The target was the PRD domain-containing protein from the Bacillus cereus group.

Target sequence: MIQEKLVVLRDSNTIDESVYGYAQATISLLKNNNIIKEDDEADGFITHLAMATERQRKGEAVDPMDSLVAEQIELDPNAKQAKQQWAEIAELSPISFHENELNFLYLHIITLLSNR

Starting nanobody binder, numbered sequentially along the chain: DVQLVESGGGLVQPGGSLRLSCAASGRRFSYLGMGWFRQAPGKEREFVVAITPGGKTYDAVSLEGRFTISRDNAKNTVYLQINSLRPEDTAVYYCASILSLSSRTFATPLAYDYWGQGTLVTVSS

A model of the two together, with the target as the first chain:
């Protein structure tokens, strides 16, 4: 699933090799941190991460998350751990993320942590 | 996991209207973006409309505003209102959920996390 999807995204030039490599390194990091056991558990997050990273490369902005949803994220029991996990993931990135991406990334990680 | 079940499909005459429903089960519906796609025989799945958790909508320009999405968060349900039905609207209509619905993801099927089994709409000529 996620491995086939990443190959399709790369081979179609939807993401480049550096974004592909970042996605793969992030999967390894999540496994090493015991956030996931199998690659496909992170399918949604890794798909989003790859597309978001490519948006940064292209200089493309995303609309801000709805403010009421962003407030719910701040109150989520997993919010603190998700931000800590994001800090590690962001250090692997070939490029910096626009601030509008962050709440979407936190929401995906919150979801991964909730499913453990 | 999210499970999605569409309903409301059927046979209609050209010019008619139809309302499809998609019932979502599972956690965190209030975080989910929701979308409708369709697939006609022999064609690729195409984007129709989507709605954010906060109610912002994205529409396929080619469909000329004939398709309206709405959501009822209390019932964990989204709706697709289809007006001025044409024979070319004949397709299986799919509901899908996406955690990160945005201006950059709304029309991309790979970005959607969970999919319903679809409901058939047939517009008789």
């Amino acid at each position: 699933m996620i491995q086939e999807k990443l190959v399709v995204l790369r081979d179609s030039n939807t993401i480049d090799e550096s974004v592909y490599g970042y996605a793969q390194a992030t999967i390894s990091l999540l496994k090493n941190n015991n956030i996931i056991k199998e690659d496909d558990e992170a399918d949604g997050f890794i798909t989003h991460l790859a597309m978001a990273t490519e948006r940064q490369r292209k200089g493309e902005a995303v609309d801000p998350m709805d403010s009421l949803v962003a407030e719910q994220i701040e109150l989520d029991p997993n919010a603190k751990q998700a931000k800590q996990q994001w800090a590690e993931i962001a250090e692997l990135s070939p490029i910096s993320f626009h601030e509008n991406e962050l709440n979407f990334l936190y929401l995906h990680i919150i979801t991964l942590l909730s499913n453990r | 996991d999210v499970q999605l079940v569409e309903s409301g499909g059927g046979l209609v005459q050209p010019g008619g209207s139809l309302r499809l429903s998609c019932a979502a089960s599972g956690r965190r519906f209030s975080y989910l973006g929701m979308g409708w796609f369709r697939q006609a025989p022999g064609k690729e799945r195409e984007f129709v409309v989507a709605i954010t958790p906060g109610g912002k909508t994205y529409d396929a320009v080619s469909l000329e505003g004939r398709f309206t999405i709405s959501r009822d968060n209390a019932k964990n349900t989204v709706y697709l209102q289809i007006n001025s039905l044409r024979p070319e609207d004949t397709a299986v209509y799919y509901c899908a959920s996406i955690l990160s619905l945005s201006s950059r993801t709304f029309a991309t099927p790979l970005a959607y996390d969970y999919w319903g089994q679809g409901t058939l709409v047939t517009v008789s000529s």

All structures and binding effects described here were predicted by computation, and none was measured.

## Variant 1: F106D

The CDR3 substitution F106D was predicted to stabilize the complex. F106 had no consistent target contact, whereas D106 formed a salt bridge with target R55, a charge pairing that plausibly explained the gain. The binder also shifted: its Y31 and Y58 gained hydrogen bonds to target Q72 and D63, respectively, while its R28 and Y31 lost their links to target D76. This variant became the parent, the best design so far and the basis for further substitutions.

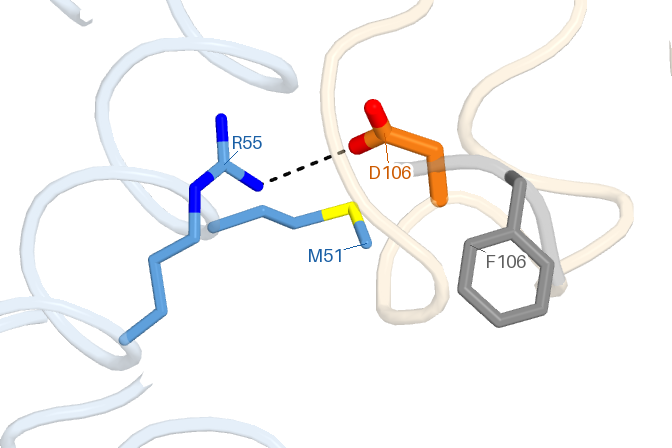
F106D near target M51 and R55, with the old binder overlaid on the new pose, the old side chain gray, the new one orange and target residues blue. Here and below, any dashes link polar atoms that lie close in one sampled model; the text follows the consensus of the predictions, so the two can differ.

## Variant 2: Y58M/L99Y

Y58M/L99Y was predicted to destabilize the complex strongly, and the parent was retained. In CDR2, methionine could not reproduce the hydrogen bond from Y58 to target D63, and the backbone bond between binder S102 and D63 also disappeared. In CDR3, Y99 lay against target L107, H108 and T111, as leucine had. The contacts suggested position 58 as a cause, but the substitutions were not separated.

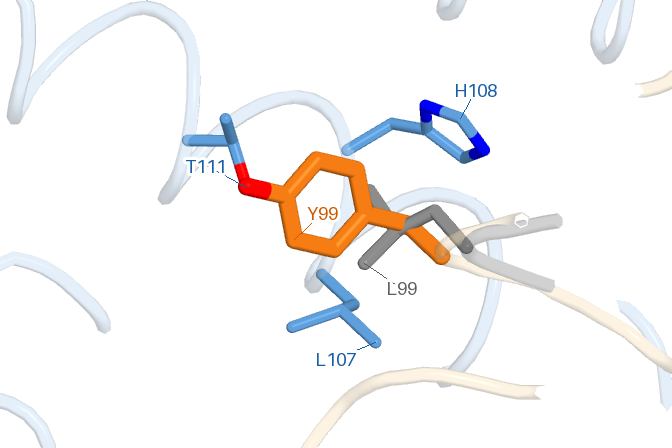
L99Y beside target L107, H108 and T111.

## Variant 3: Y58D/S100T

A large predicted destabilization followed Y58D/S100T, which was discarded. No reliable binding arrangement emerged, so new contacts could not be assessed. In the parent, CDR3 residue S100 hydrogen-bonded to target H48 and H108, and threonine would preserve its hydroxyl. Aspartate at binder position 58 might instead have been repelled by target D63.

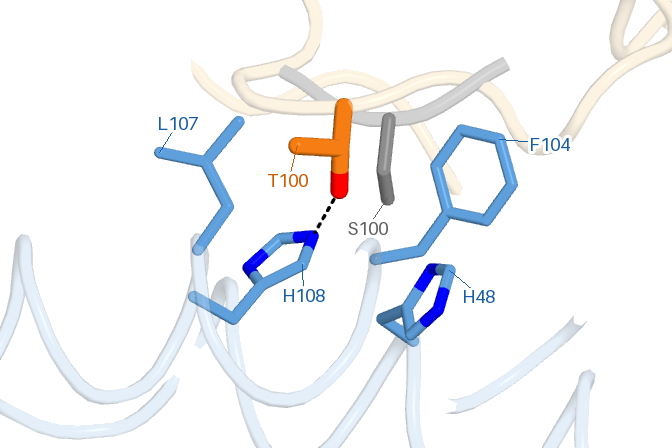
S100T with target H48, F104, L107 and H108.

## Variant 4: G54Q/Y58F

With G54Q/Y58F, the modelled complex was much less stable, and the parent was kept. In CDR2, the backbone hydrogen bond from G54 to target D66 gave way to simple contact through Q54. F58 retained the aromatic ring but lacked the hydroxyl that had bonded to target D63. Either loss could have contributed.

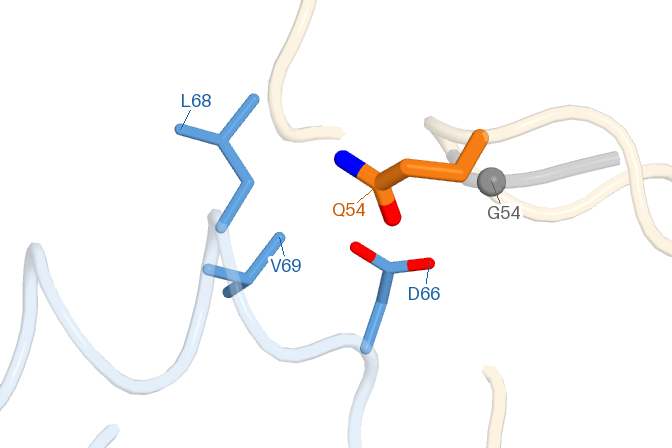
G54Q near target D66, L68 and V69.

## Variant 5: S103I

On its own, S103I in CDR3 was predicted to destabilize the complex markedly and was not adopted. Serine had rested against target R55, which isoleucine only grazed. The binder also lost the salt bridge from D106 to R55 and the backbone bond from S102 to target D63. The bulky, branched side chain probably disturbed the fit of the surrounding loop.

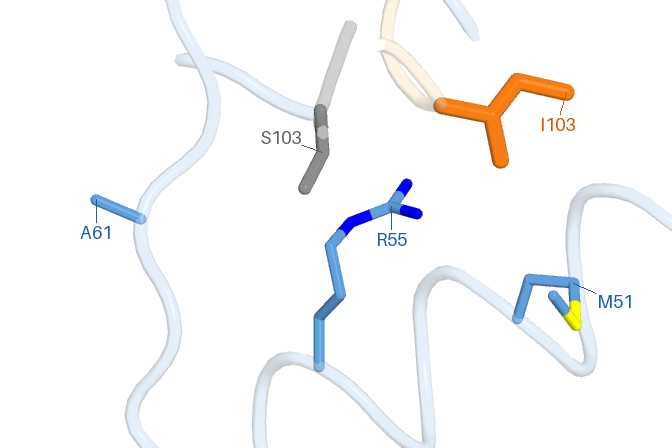
S103I near target M51, R55 and A61.

## Variant 6: T52V/G54K

The CDR2 pair T52V/G54K produced a severe predicted destabilization, leaving the parent in place. Valine lost the marginal contact of T52 with target D66. K54 lay against D66 but formed no salt bridge and lacked glycine's backbone hydrogen bond, while binder P53 lost contact with target V69. A complementary charge apparently did not compensate for these changes.

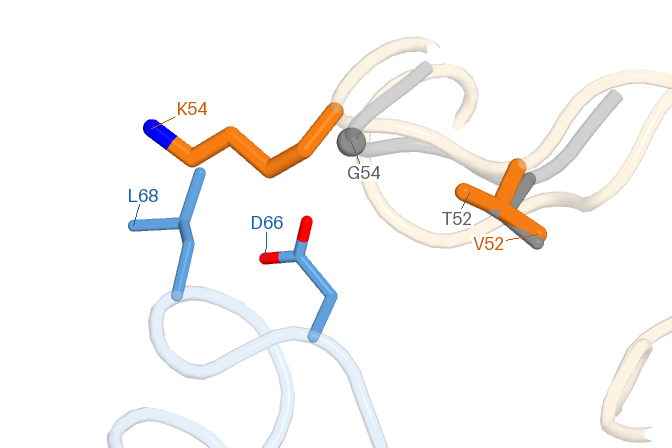
T52V and G54K beside target D66 and L68.

## Variant 7: G54R/S102Y

G54R/S102Y was predicted to be strongly destabilizing and was dropped. Its placement on the target was too uncertain to define contacts. In the parent, G54 bonded through its backbone to target D66, while S102 in CDR3 hydrogen-bonded to target R55 and the D63 backbone and touched F104. Large side chains may have crowded either site.

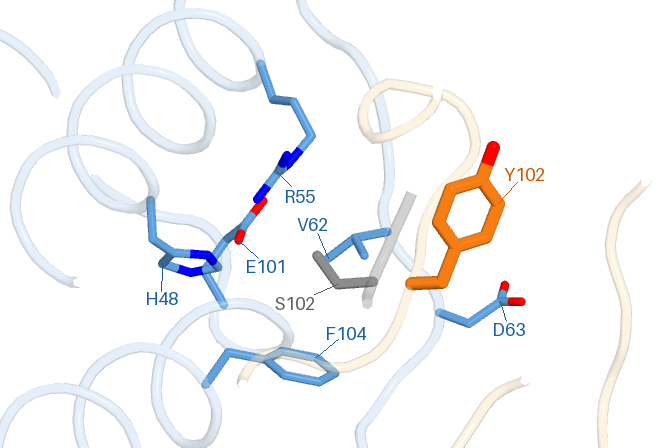
S102Y among target H48, R55, V62, D63, E101 and F104.

## Variant 8: Y31L/T105R

Predicted stability fell with Y31L/T105R, so the parent remained. In CDR1, leucine contacted target V69 and Q72 but could not form tyrosine's hydrogen bond to Q72. In CDR3, R105 exchanged threonine's hydrogen bond to target R55 for a salt bridge with target E60 and a bond to the target T14 backbone. It also approached the positively charged target K58, which may have offset those gains, although its effect was not isolated.

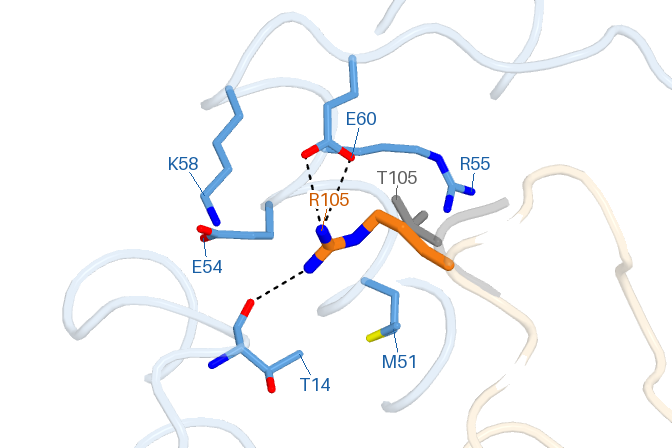
T105R near target T14, R55, K58 and E60.

## Variant 9: Y58N

The single substitution Y58N greatly destabilized the predicted complex and was set aside. Asparagine, although polar, made no lasting target contact, and the hydrogen bond to target D63 was lost. Binder K56 also left D63, and binder S100 lost its bond to target H48. Together with the methionine, aspartate and phenylalanine variants, this suggested that position 58 needed both the reach and the hydroxyl of tyrosine.

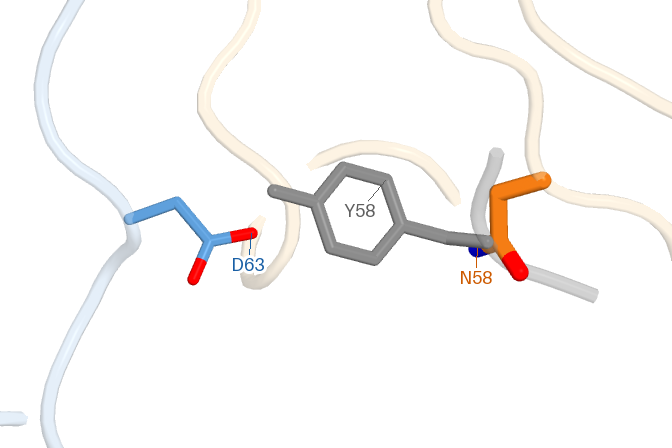
Y58N with target D63.

## Variant 10: S30N/S100T

S30N/S100T was predicted to stabilize the complex and became the parent. In CDR1, N30 gave up serine's faint contact with target V69. T100 kept the hydrogen bonds to target H48 and H108 and the contact with target F104, and it fitted more closely against H108. Its added methyl group was a plausible, though not isolated, source of the gain, which implicated Y58D in the outcome of variant 3. The improvement came despite loss of the bond from binder Y31 to target Q72.

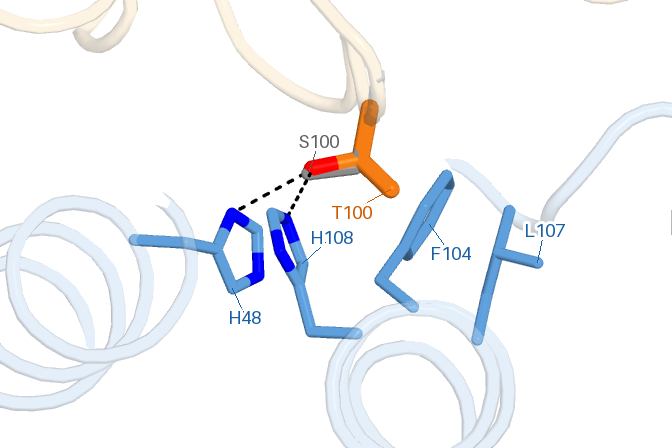
S100T amid target H48, F104, L107 and H108.

## Variant 11: S102G/T105S

The CDR3 pair S102G/T105S increased the predicted stability of the complex and was carried forward. G102 kept the backbone hydrogen bond with target D63 but gave up serine's contacts with target R55 and F104. S105 preserved threonine's bond to R55. Because no contact was gained, the contacts did not explain the improvement, though smaller residues may have eased the fit of the loop.

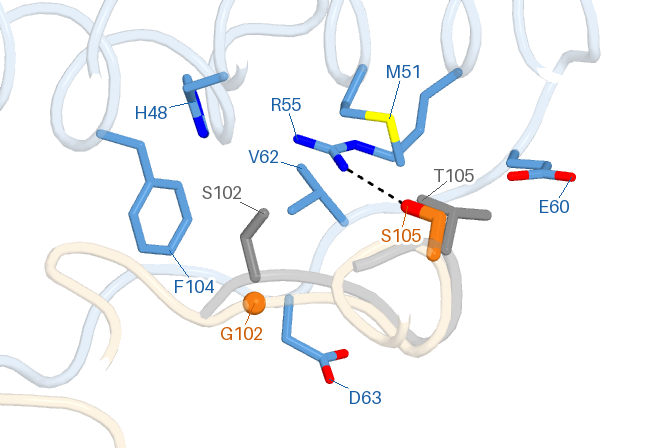
S102G and T105S near target R55, E60, D63 and F104.

## Variant 12: S103A

S103A left predicted stability essentially unchanged, and the parent was retained. Alanine maintained contact with target R55 and also touched target V62, while binder S105 gained hydrogen bonding to target E60. These additions brought no clear benefit. Considered alongside S103I, the result suggested that small size mattered more than a hydroxyl at this position.

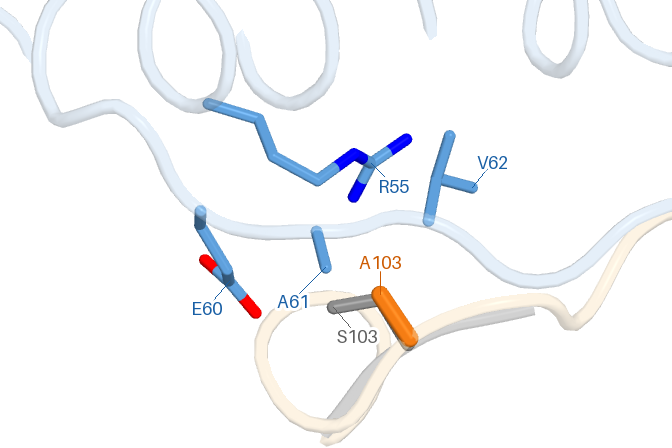
S103A beside target R55, E60, A61 and V62.

## Variant 13: G54N/L99Y

For G54N/L99Y, the prediction was a large destabilization, and the parent stood. N54 touched target D66 without glycine's backbone bond, and a hydrogen bond that binder T52 made to D66 in this parent was lost too. Y99 kept leucine's contacts and added a bond to target T111, but binder T100 lost contact with target L107. The recurring loss at D66 suggested a preference for glycine, although a cost from Y99 could not be excluded.

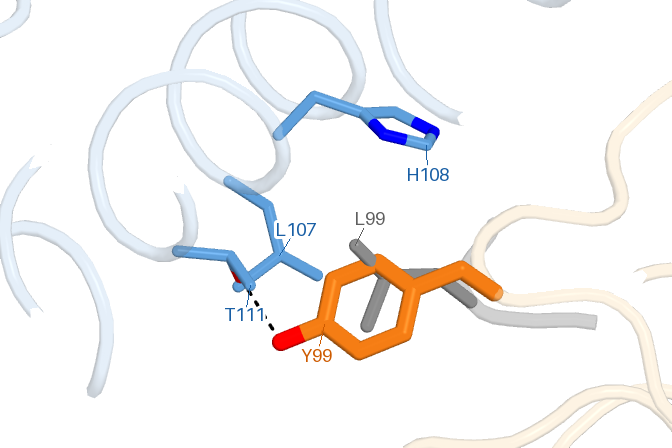
L99Y against target L107, H108 and T111.

## Variant 14: G102H/L110F

G102H/L110F in CDR3 was predicted to destabilize the complex substantially and was not kept. H102 preserved the backbone bond with target D63, added hydrogen bonds to target R55 and E101, and touched target V62 and F104. F110 retained leucine's contacts with target K5 and L9 and also reached V8. Only the bond from binder T52 to target D66 was lost, so the contacts poorly explained so large a decline. Strain from the larger side chains was one possibility.

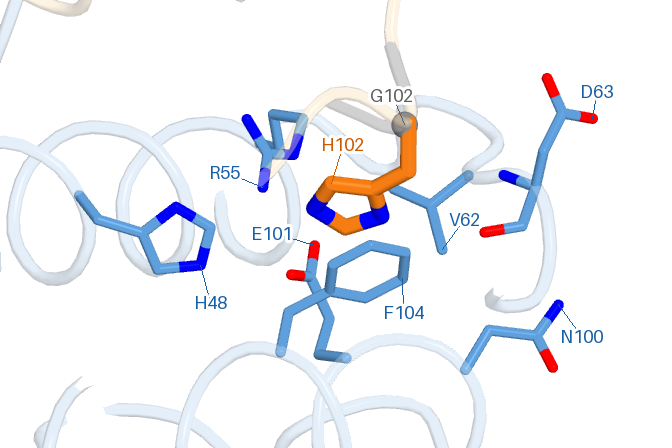
G102H among target R55, V62, D63, E101 and F104.

## Variant 15: L101F

Introducing L101F in CDR3 destabilized the modelled complex, so the parent was kept. Leucine and phenylalanine both only brushed target F104, and the contacts offered no explanation. The ring may have suited the binder's own loop less well.

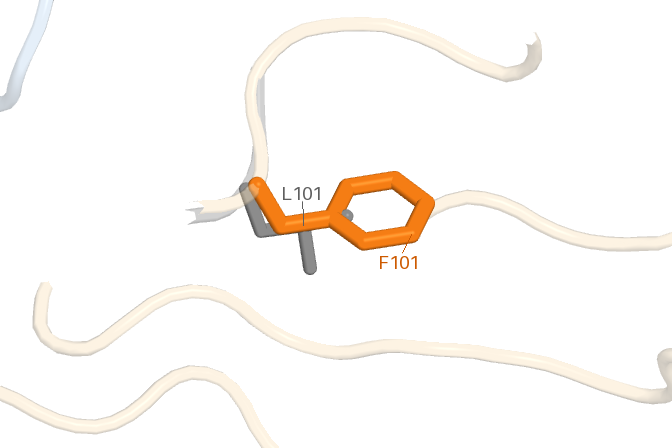
L101F, with no target residue close enough to be drawn.

## Final design and target preferences

The best design was variant 11, which carried S30N/S100T/S102G/T105S/F106D. It had a confidently modelled interface and was predicted to form a far more stable complex than the starting nanobody.

Final sequence: DVQLVESGGGLVQPGGSLRLSCAASGRRFNYLGMGWFRQAPGKEREFVVAITPGGKTYDAVSLEGRFTISRDNAKNTVYLQINSLRPEDTAVYYCASILTLGSRSDATPLAYDYWGQGTLVTVSS

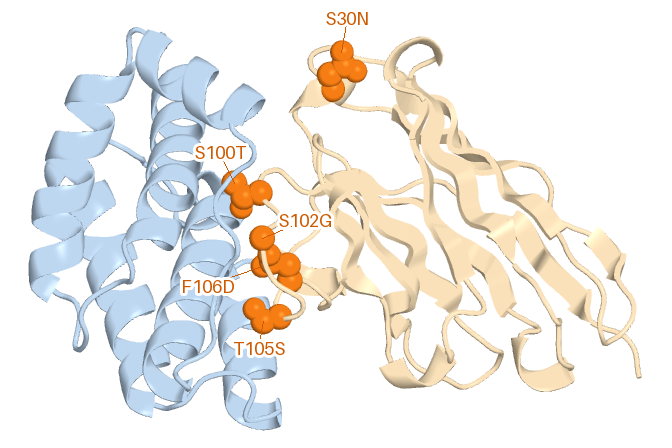
The whole final complex, with the target pale blue, the binder pale orange and side chains that differ from the start shown as orange spheres.

The predictions favored a compact, polar CDR3 around target R55, with aspartate at binder position 106 for the salt bridge, serine at 105 for a hydrogen bond, and serine or alanine at 103. The best design also placed T100 against target H48 and H108, and G102 against the target D63 backbone. In CDR2, the predictions favored tyrosine at 58 for target D63, with threonine at 52 and glycine at 54 for target D66, although the latter two were changed only in paired substitutions.

Largely nonpolar contacts completed the interface: binder Y31 and P53 around target V69, binder L99 against target L107, H108 and T111, binder T108 against target M51, and binder L110 against target K5 and L9.

The predictions argued against replacing Y58 or adding bulk at binder positions 101 and 103. Less conclusively, they disfavored larger side chains at 54, 99, 102, 105 and 110. Additional contacts alone did not ensure greater predicted stability, particularly when hydrogen bonds to target D63 or D66 were lost.